An asparagine on a helix of the target, a mycothiol acetyltransferase from Bacillota, offers a polar handle between a phenylalanine and a leucine. A nanobody is modelled against this patch and the neighbouring strands and loops. None of these binders has been made or assayed, so all structures and binding effects are computed predictions.

Target sequence: MSSTELRIVAMKSEYASEITRWRYDGIYSFYGHDGSDPDSYMDGMHYACVGGNANLIGYFCFGEDARIPTVEKDVYEEGFTDIGLGMKPELCGNGLGSAFLGAGLDFARKNLGIGNFRLSVAAFNERAVKVYARAGFVTVREVTNAYYKNKFHIMTLEGRSEA

Starting nanobody: EVQLVESGGGVVQPGGSLRLSCAASGSSIKNAVMAWYRQAPGKQRELVALIFNRGKTLSADSVKGRFTISRVNAKDTVYLQMNSLRPEDTALYYCYMLQLDEEGYSGYWGQGTLVTVSS

Modelled complex:
């Protein structure tokens, strides 16, 4: 994949507004952003990912906002930074997932000093789980979403300790 | 051109405190992610603490509860309050600035300030 096609940039209101209008098909409508306030993406913790024409590809979020509410306790142990991400619906399923994920991880490693990543992904999202597994994430726990009651994988990607 | 100047390093006994400062010039820090890294002799540079432009922070596990990063955007200055210092905190401490805009990002490093924790 040409890395010149994906850039991490500051979130801006136009991108945030676009994200709140995204709609996903079928079971993936679970991830829809209906009724979301665009200002929630302007919190300094969200970053946009754009293509060569500054077209929005997706976003990344770093920190506790990437967590989900769980029935289980003590799910999110220290030592990892939670990452959230979403790719534009029209681009899902077109082979971009690994390149998109890679752009966010590379940015975080080089510029935010993050080496140990964690994410929470719905178990039914087999497409995303495969992308994360190819990148080296491993499932360390399965949990239940406290609100929707469906299963989630908690996956981690550990970096080498390079001190 | 962006420049970062650290100050406040020195020699301190175990259990002591220091406050590091990083003054930025050539650009505002208002929309930047700011961080402190450290590098001990023979070790790779590691993140100590990071503060996002809206004030959220991340810290290395080894310093949680002891070190606090803060920012005063009006002064274009970032601070690292270091309490309960230990010999293993001895290192050269670097300020880091990550600027992002609609076109991309750029990172800038200071030259560092030395902290020595010894009895």
């Amino acid at each position: 994949m040409s890395s010149t096609e994906l850039r991490i940039v500051a979130m801006k209101s136009e991108y945030a507004s676009e994200i709140t209008r995204w709609r996903y098909d079928g079971i993936y409508s679970f991830y829809g952003h209906d009724g979301s306030d665009p200002d929630s993406y302007m919190d300094g913790m969200h970053y946009a990912c754009v293509g060569g024409n500054a077209n929005l590809i997706g976003y990344f979020c770093f920190g506790e906002d990437a967590r989900i509410p769980t029935v289980e306790k003590d799910v999110y142990e220290e030592g990892f930074t939670d990452i959230g991400l979403g790719m534009k619906p029209e681009l899902c399923g077109n082979g971009l997932g690994s390149a998109f994920l890679g752009a966010g991880l590379d940015f975080a490693r080089k510029n935010l000093g993050i080496g140990n990543f964690r994410l929470s992904v719905a178990a039914f999202n087999e497409r995303a789980v495969k992308v994360y597994a190819r990148a080296g994430f491993v499932t360390v726990r399965e949990v239940t979403n406290a609100y929707y009651k469906n299963k989630f994988h908690i996956m981690t990607l550990e970096g080498r300790s390079e001190a | 051109e962006v420049q970062l100047v650290e100050s406040g390093g020195g020699v301190v006994q175990p259990g002591g405190s220091l406050r590091l400062s990083c003054a930025a010039s050539g650009s505002s820090i208002k929309n930047a992610v700011m961080a402190w890294y450290r590098q001990a002799p023979g070790k790779q540079r590691e993140l100590v603490a990071l503060i996002f432009n809206r004030g959220k922070t991340l810290s290395a596990d080894s310093v949680k509860g002891r070190f606090t990063i803060s920012r005063v955007n009006a002064k274009d200055t970032v601070y690292l309050q270091m309490n309960s210092l230990r010999p293993e905190d001895t290192a050269l401490y670097y300020c880091y600035m990550l600027q992002l805009d609609e076109e991309g990002y750029s990172g800038y490093w200071g030259q560092g300030t030395l902290v020595t924790v010894s009895s």

Numbering runs sequentially along each chain rather than by an antibody scheme. At the start, the binder's CDR3 surrounds the target's Asn111 and Phe107 and extends to its Arg7–Lys12 stretch. CDR2 covers the target's Met42–Tyr47 segment, Leu112 and Ile114. Every mutation is in the binder and is made on the running best, initially this starting design.

The first mutant is Leu98 to Glu, and it is predicted to bind far more weakly than the running best. Leu98 in CDR3 rests against the target's Phe107 and Asn111, whereas the Glu mutant cannot be placed reliably on the target. Burying a carboxylate beside an aromatic ring is probably costly.

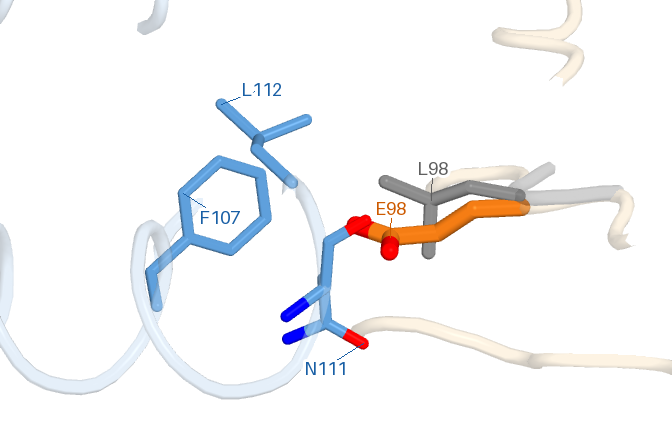
Leu98 to Glu, laid onto the earlier pose, with the old side chain gray, the new one orange and the target's Phe107, Asn111 and Leu112 blue. In every panel, a dashed line is a polar contact in that particular model; a bond that most other predictions lack is treated as absent in the text.

Next the binder carries Asn53 to Leu and Leu100 to Phe, and is expected to underperform the running best by a wide margin. Position 53 in CDR2 only grazes the target either way. Phe100 keeps the leucine's contacts with the target's Ala10, Tyr47 and Phe107 and adds Val9. However, the binder's Asp101 loses its backbone hydrogen bond to Ala10, and its Glu102 loses a salt bridge to Lys12. The larger ring may displace the loop, though neither mutation is isolated.

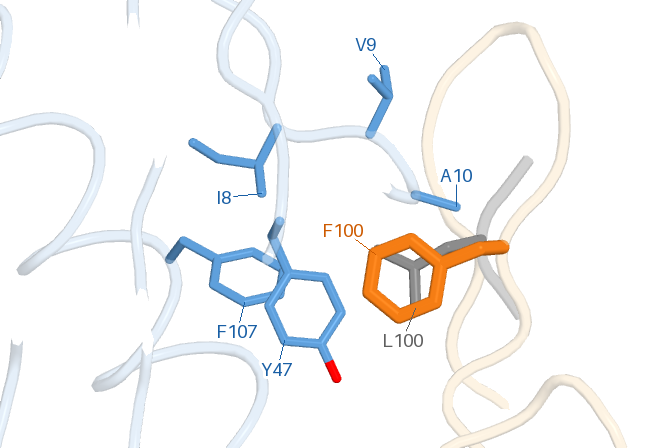
Leu100 to Phe near the target's Val9, Ala10, Tyr47 and Phe107.

Judged against the running best, the mutant with Asp101 to Glu and Glu102 to Lys has a much looser predicted hold. No dependable pose emerges. The original CDR3 pair bonds to the target's Ala10 backbone and Lys12, so one possible cause is repulsion between the new lysine and Lys12.

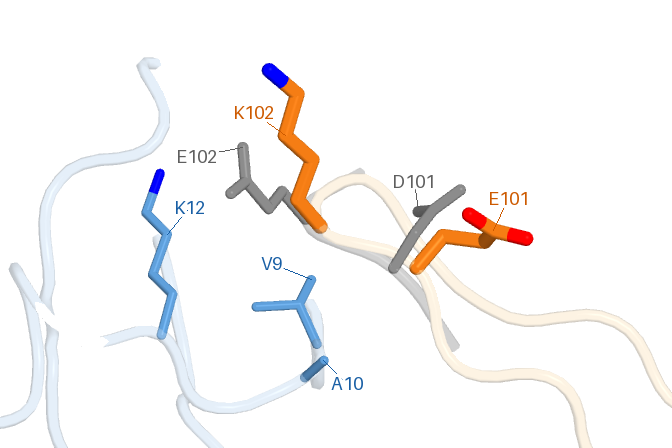
Asp101 to Glu and Glu102 to Lys by the target's Val9, Ala10 and Lys12.

Tyr96 to Arg with Tyr105 to Leu behaves in the model as a severely compromised binder. Both CDR3 tyrosines touch and hydrogen-bond to the target's Asn111, and Tyr105 also lies against Ile8 and Phe107. With both replaced, the binding mode is uncertain and the damage cannot be apportioned.

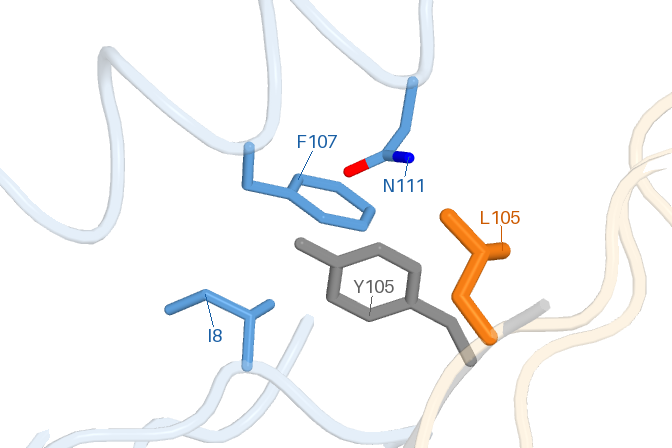
Tyr105 to Leu beside the target's Ile8, Phe107 and Asn111.

Arg54 to Lys is predicted to be beneficial for binding, relative to the running best. In CDR2, the arginine hydrogen-bonds to the backbone of the target's Met42 and touches Asp43 and Gly44. Lysine keeps the positive charge but contacts only Asp43, so the contacts do not explain the gain. This mutant becomes the running best.

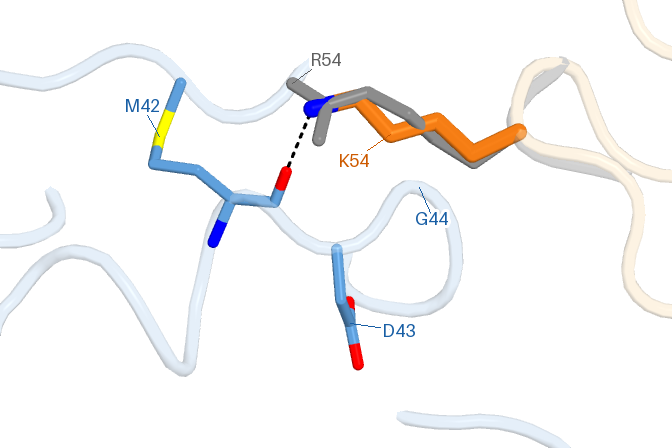
Arg54 to Lys at the target's Met42, Asp43 and Gly44.

With Glu102 to Ser and Gly104 to Ser in place, the binder is expected to bind about as well as before. Ser102 still touches the target's Lys12 without the salt bridge, position 104 stays marginal, and the binder's Leu100 slips off Ala10. The salt bridge appears dispensable, perhaps because water competes for it. The running best stays.

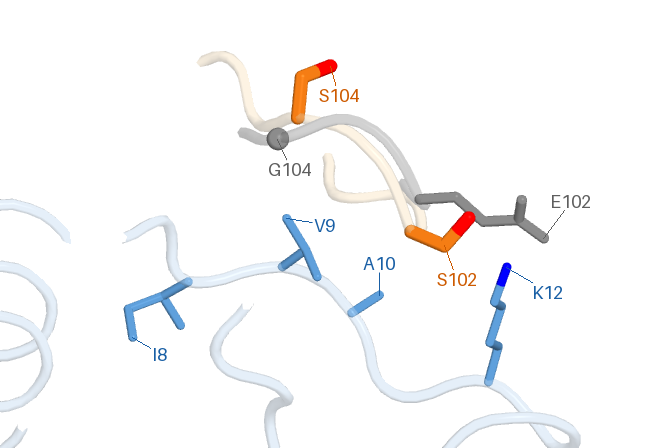
Glu102 to Ser and Gly104 to Ser along the target's Ile8, Val9, Ala10 and Lys12.

The next mutant combines Leu58 to Arg with Tyr105 to Ile, and is predicted to bind far more weakly than the running best. In CDR2, Arg58 touches the target's Ile114 as the leucine does. Ile105 retains Phe107 but gives up Ile8 and Asn111, hydrogen bond included. The visible losses are at position 105, although the pairing leaves the cause open.

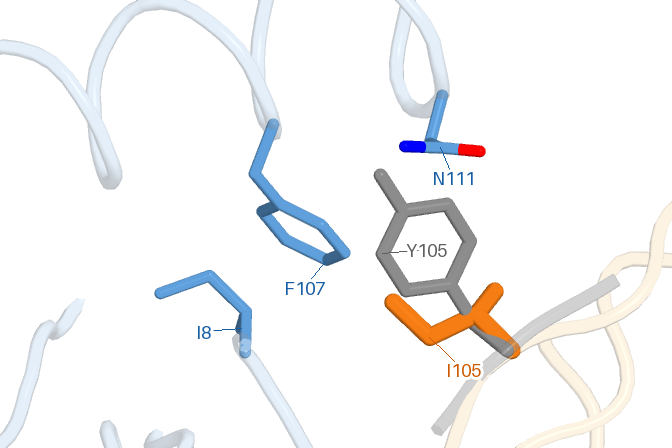
Tyr105 to Ile facing the target's Ile8, Phe107 and Asn111.

Carrying Leu98 to Thr and Tyr105 to Phe, the binder falls far short of the running best in predicted binding. Thr98 gains a hydrogen bond to the backbone of the target's Asn111 but no longer reaches Phe107. Phe105 stays against both residues, yet lacks the hydroxyl that bonds to Asn111 and loses Ile8. The new polar contact seemingly cannot repay these losses.

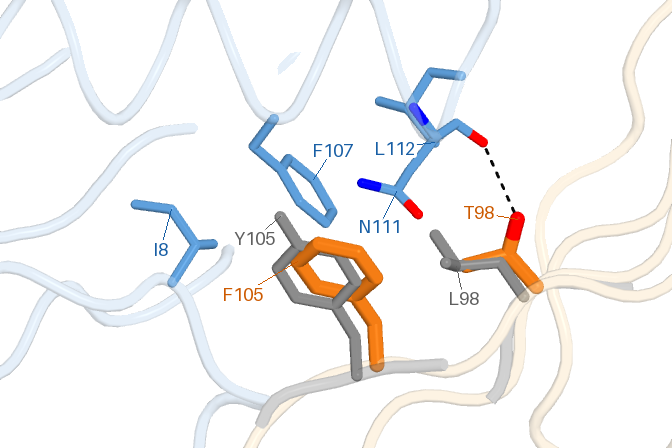
Leu98 to Thr and Tyr105 to Phe around the target's Ile8, Phe107, Asn111 and Leu112.

Against the running best, Leu100 to Ile with Tyr105 to Asp gives a much looser modelled hold. Ile100 preserves the leucine's contacts and adds the target's Val9. Asp105 hydrogen-bonds to Asn111 but offers no ring to Ile8 or Phe107. The binder's Tyr96 also loses its bond to Asn111, Leu98 leaves Phe107, and framework Leu47 leaves Gly113. A hydrogen bond alone seems a poor substitute for the tyrosine.

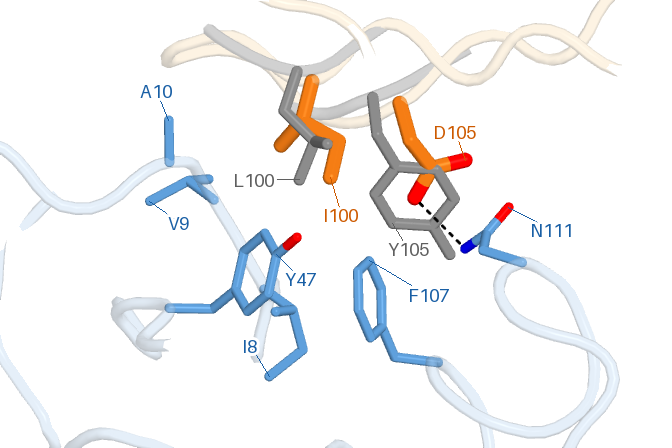
Leu100 to Ile and Tyr105 to Asp among the target's Ile8, Val9, Ala10, Tyr47, Phe107 and Asn111.

Tyr96 to Phe with Glu102 to Asp behaves, computationally, as a binder roughly equivalent to the running best. Phe96 leans on the target's Asn111 instead of hydrogen-bonding to it, and the shorter Asp102 only brushes Lys12. Neither the hydroxyl at 96 nor the salt bridge looks essential. Neither mutation is kept.

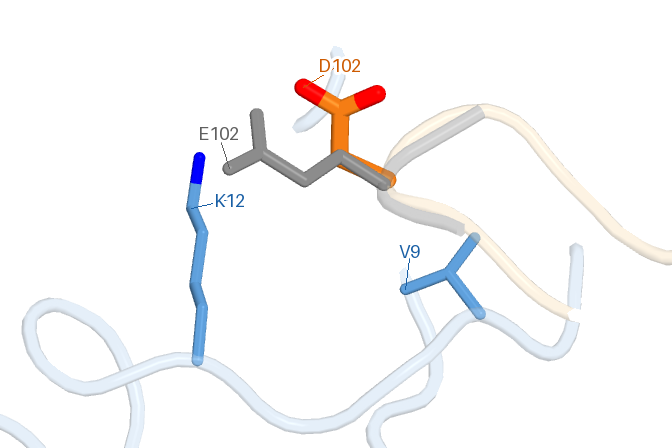
Glu102 to Asp near the target's Val9 and Lys12.

Tyr105 to Ile on its own is predicted to be detrimental to binding. Isoleucine touches the target's Phe107 and Asn111 but misses Ile8 and cannot hydrogen-bond through its side chain. The binder's Tyr96 loses its bond to Asn111 too. This isolates position 105, where tyrosine probably suits the site by combining a broad nonpolar face with a polar tip.

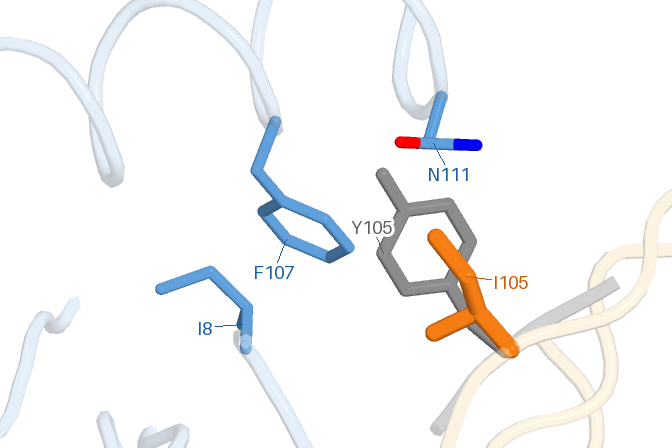
Tyr105 to Ile with the target's Ile8, Phe107 and Asn111.

With Phe52 to Tyr and Glu103 to Leu in place, the binder is expected to bind much worse than the running best. In CDR2, Tyr52 gains a hydrogen bond to the backbone of the target's Phe62, keeps Met45 and Tyr47, and trades Leu112 for Gly44. The binder's Leu58 loses Ile114, while Leu103 preserves the backbone bond to the target's Arg7. These shifts do not clearly explain so large a drop.

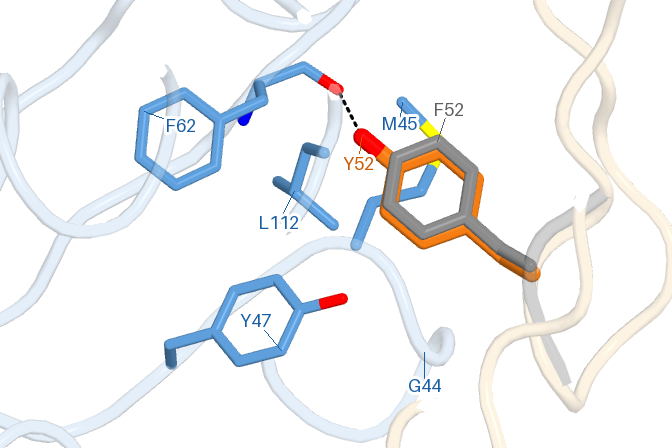
Phe52 to Tyr amid the target's Gly44, Met45, Tyr47, Phe62 and Leu112.

Asn53 to Ser together with Leu58 to Arg is predicted to bind more strongly than the running best. Position 53 remains peripheral. Arg58 keeps the target's Ile114 and now hydrogen-bonds to Thr81 and the Leu112 backbone, plausibly because its long stem delivers donors to the helix end. The binder's Val33 in CDR1 gains Leu112, while framework Tyr37 loses its bond to Gly113. Credit cannot be split, and both mutations carry forward.

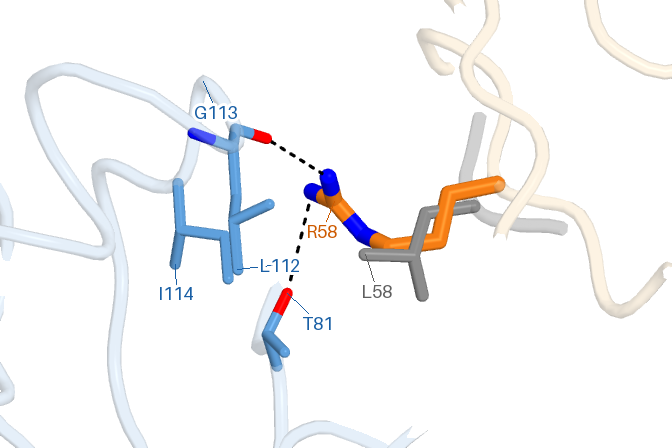
Leu58 to Arg beside the target's Thr81, Leu112, Gly113 and Ile114.

Now the binder carries Phe52 to Tyr and Gly107 to Asp, and is modelled to outperform the running best. Tyr52 again bonds to the backbone of the target's Phe62, this time keeping Leu112 as well as Met45. The binder's Asp107 hydrogen-bonds to Asn111, where glycine makes no lasting contact. Its Arg58 also gains a bond to the Gly113 backbone, Tyr96 settles against Asn111, and Leu100 reaches Val9. Both mutations are kept, and Tyr52 evidently need not be harmful, though its own contribution is unresolved.

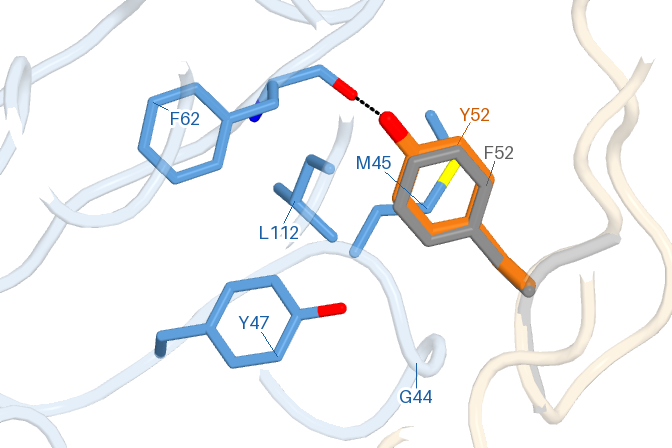
Phe52 to Tyr near the target's Met45, Tyr47, Phe62 and Leu112.

Judged against this running best, the Asp101 to Thr mutant's predicted hold is neither firmer nor looser. The hydrogen bond to the target's Ala10 runs backbone to backbone and survives, which probably explains the tolerance. Asp101 stays.

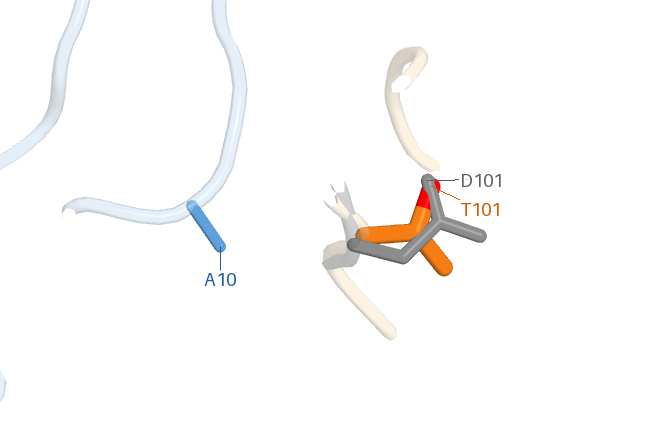
Asp101 to Thr opposite the target's Ala10.

Arg58 to Tyr behaves in the model as a badly compromised binder. Arginine bonds to the backbone of the target's Leu112 and Gly113 and lies along Ile114, whereas tyrosine makes no persistent contact. A rigid ring presumably cannot follow the path open to a flexible aliphatic chain.

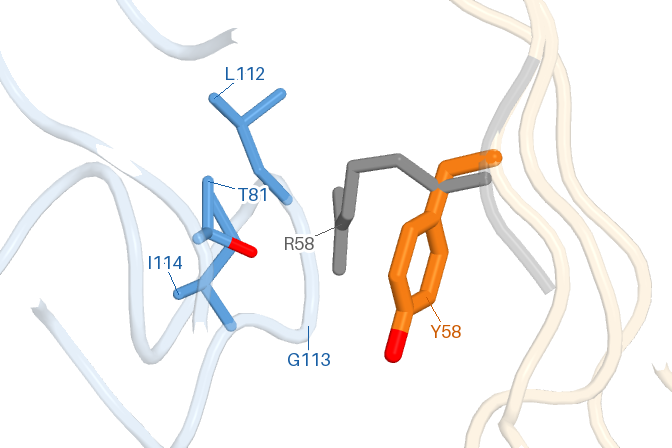
Arg58 to Tyr by the target's Thr81, Leu112, Gly113 and Ile114.

Leu98 to Gly with Tyr105 to Leu is predicted to be highly detrimental relative to the running best. Both original side chains cover the target's Phe107 and Asn111, and without them no trustworthy pose is found. Glycine probably leaves a gap, while leucine lacks the tyrosine's reach and hydroxyl.

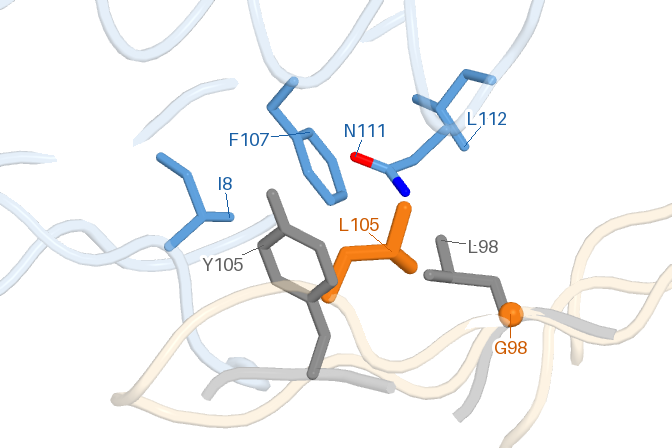
Leu98 to Gly and Tyr105 to Leu, laid onto the earlier pose, near the target's Ile8, Phe107, Asn111 and Leu112.

With Leu98 to Ile in place, the binder is expected to bind worse than the running best. Ile98 keeps the target's Asn111 but loses Phe107, and the binder's Val33 comes away from Leu112. The two side chains are isomers, so shape seems to matter here as well as hydrophobicity.

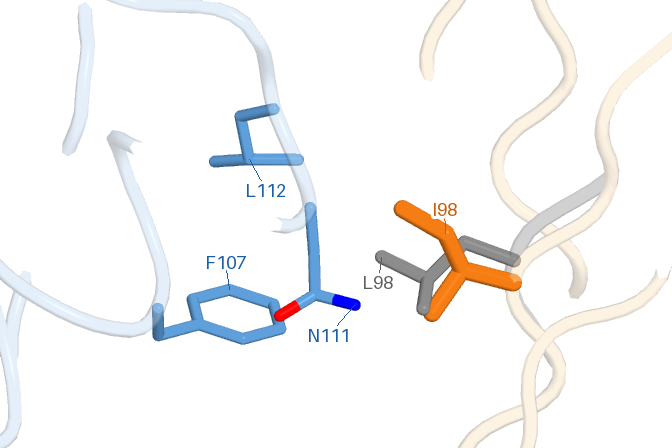
Leu98 to Ile against the target's Phe107, Asn111 and Leu112.

The overall best design carries Phe52 to Tyr, Asn53 to Ser, Arg54 to Lys, Leu58 to Arg and Gly107 to Asp. Its interface is modelled with confidence, and it is predicted to bind far better than the start.

Final nanobody: EVQLVESGGGVVQPGGSLRLSCAASGSSIKNAVMAWYRQAPGKQRELVALIYSKGKTRSADSVKGRFTISRVNAKDTVYLQMNSLRPEDTALYYCYMLQLDEEGYSDYWGQGTLVTVSS

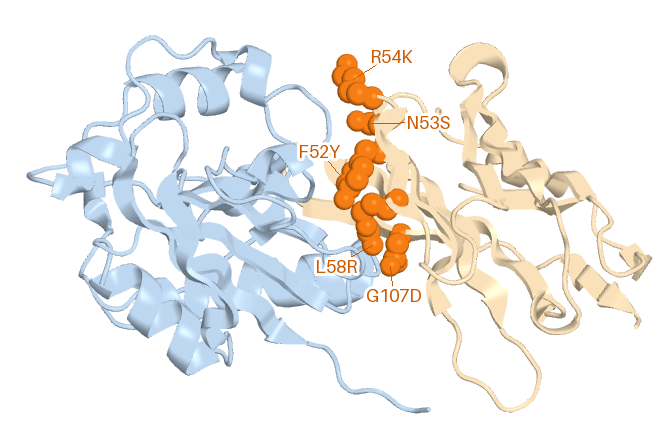
The final complex, with the target pale blue, the binder pale orange and side chains that differ from the start as orange spheres.

The predictions favor a binder that encloses the target's Phe107 and Asn111 with leucine at 98 and tyrosine at 105, supported by an aromatic residue at 96 and Leu100 against the target's Val9, Ala10 and Tyr47. They favor arginine at 58, bonding to the target's Leu112 and Gly113 backbone, and lysine over arginine at 54, beside Asp43. Tyr52, reaching the target's Phe62 backbone, and Asp107, bonding to Asn111, are supported only as a pair, and Ser53 only alongside Arg58. The binder's positions 101 and 102 look more forgiving, accepting threonine at the first and serine or aspartate at the second.

The predictions argue against charged, small or beta-branched residues at 98, any of the tested replacements for Tyr105, and tyrosine at 58. On the weaker evidence of paired mutations, they also discourage a bulky ring at 100, leucine at 103, and a positive charge at 102 facing the target's Lys12.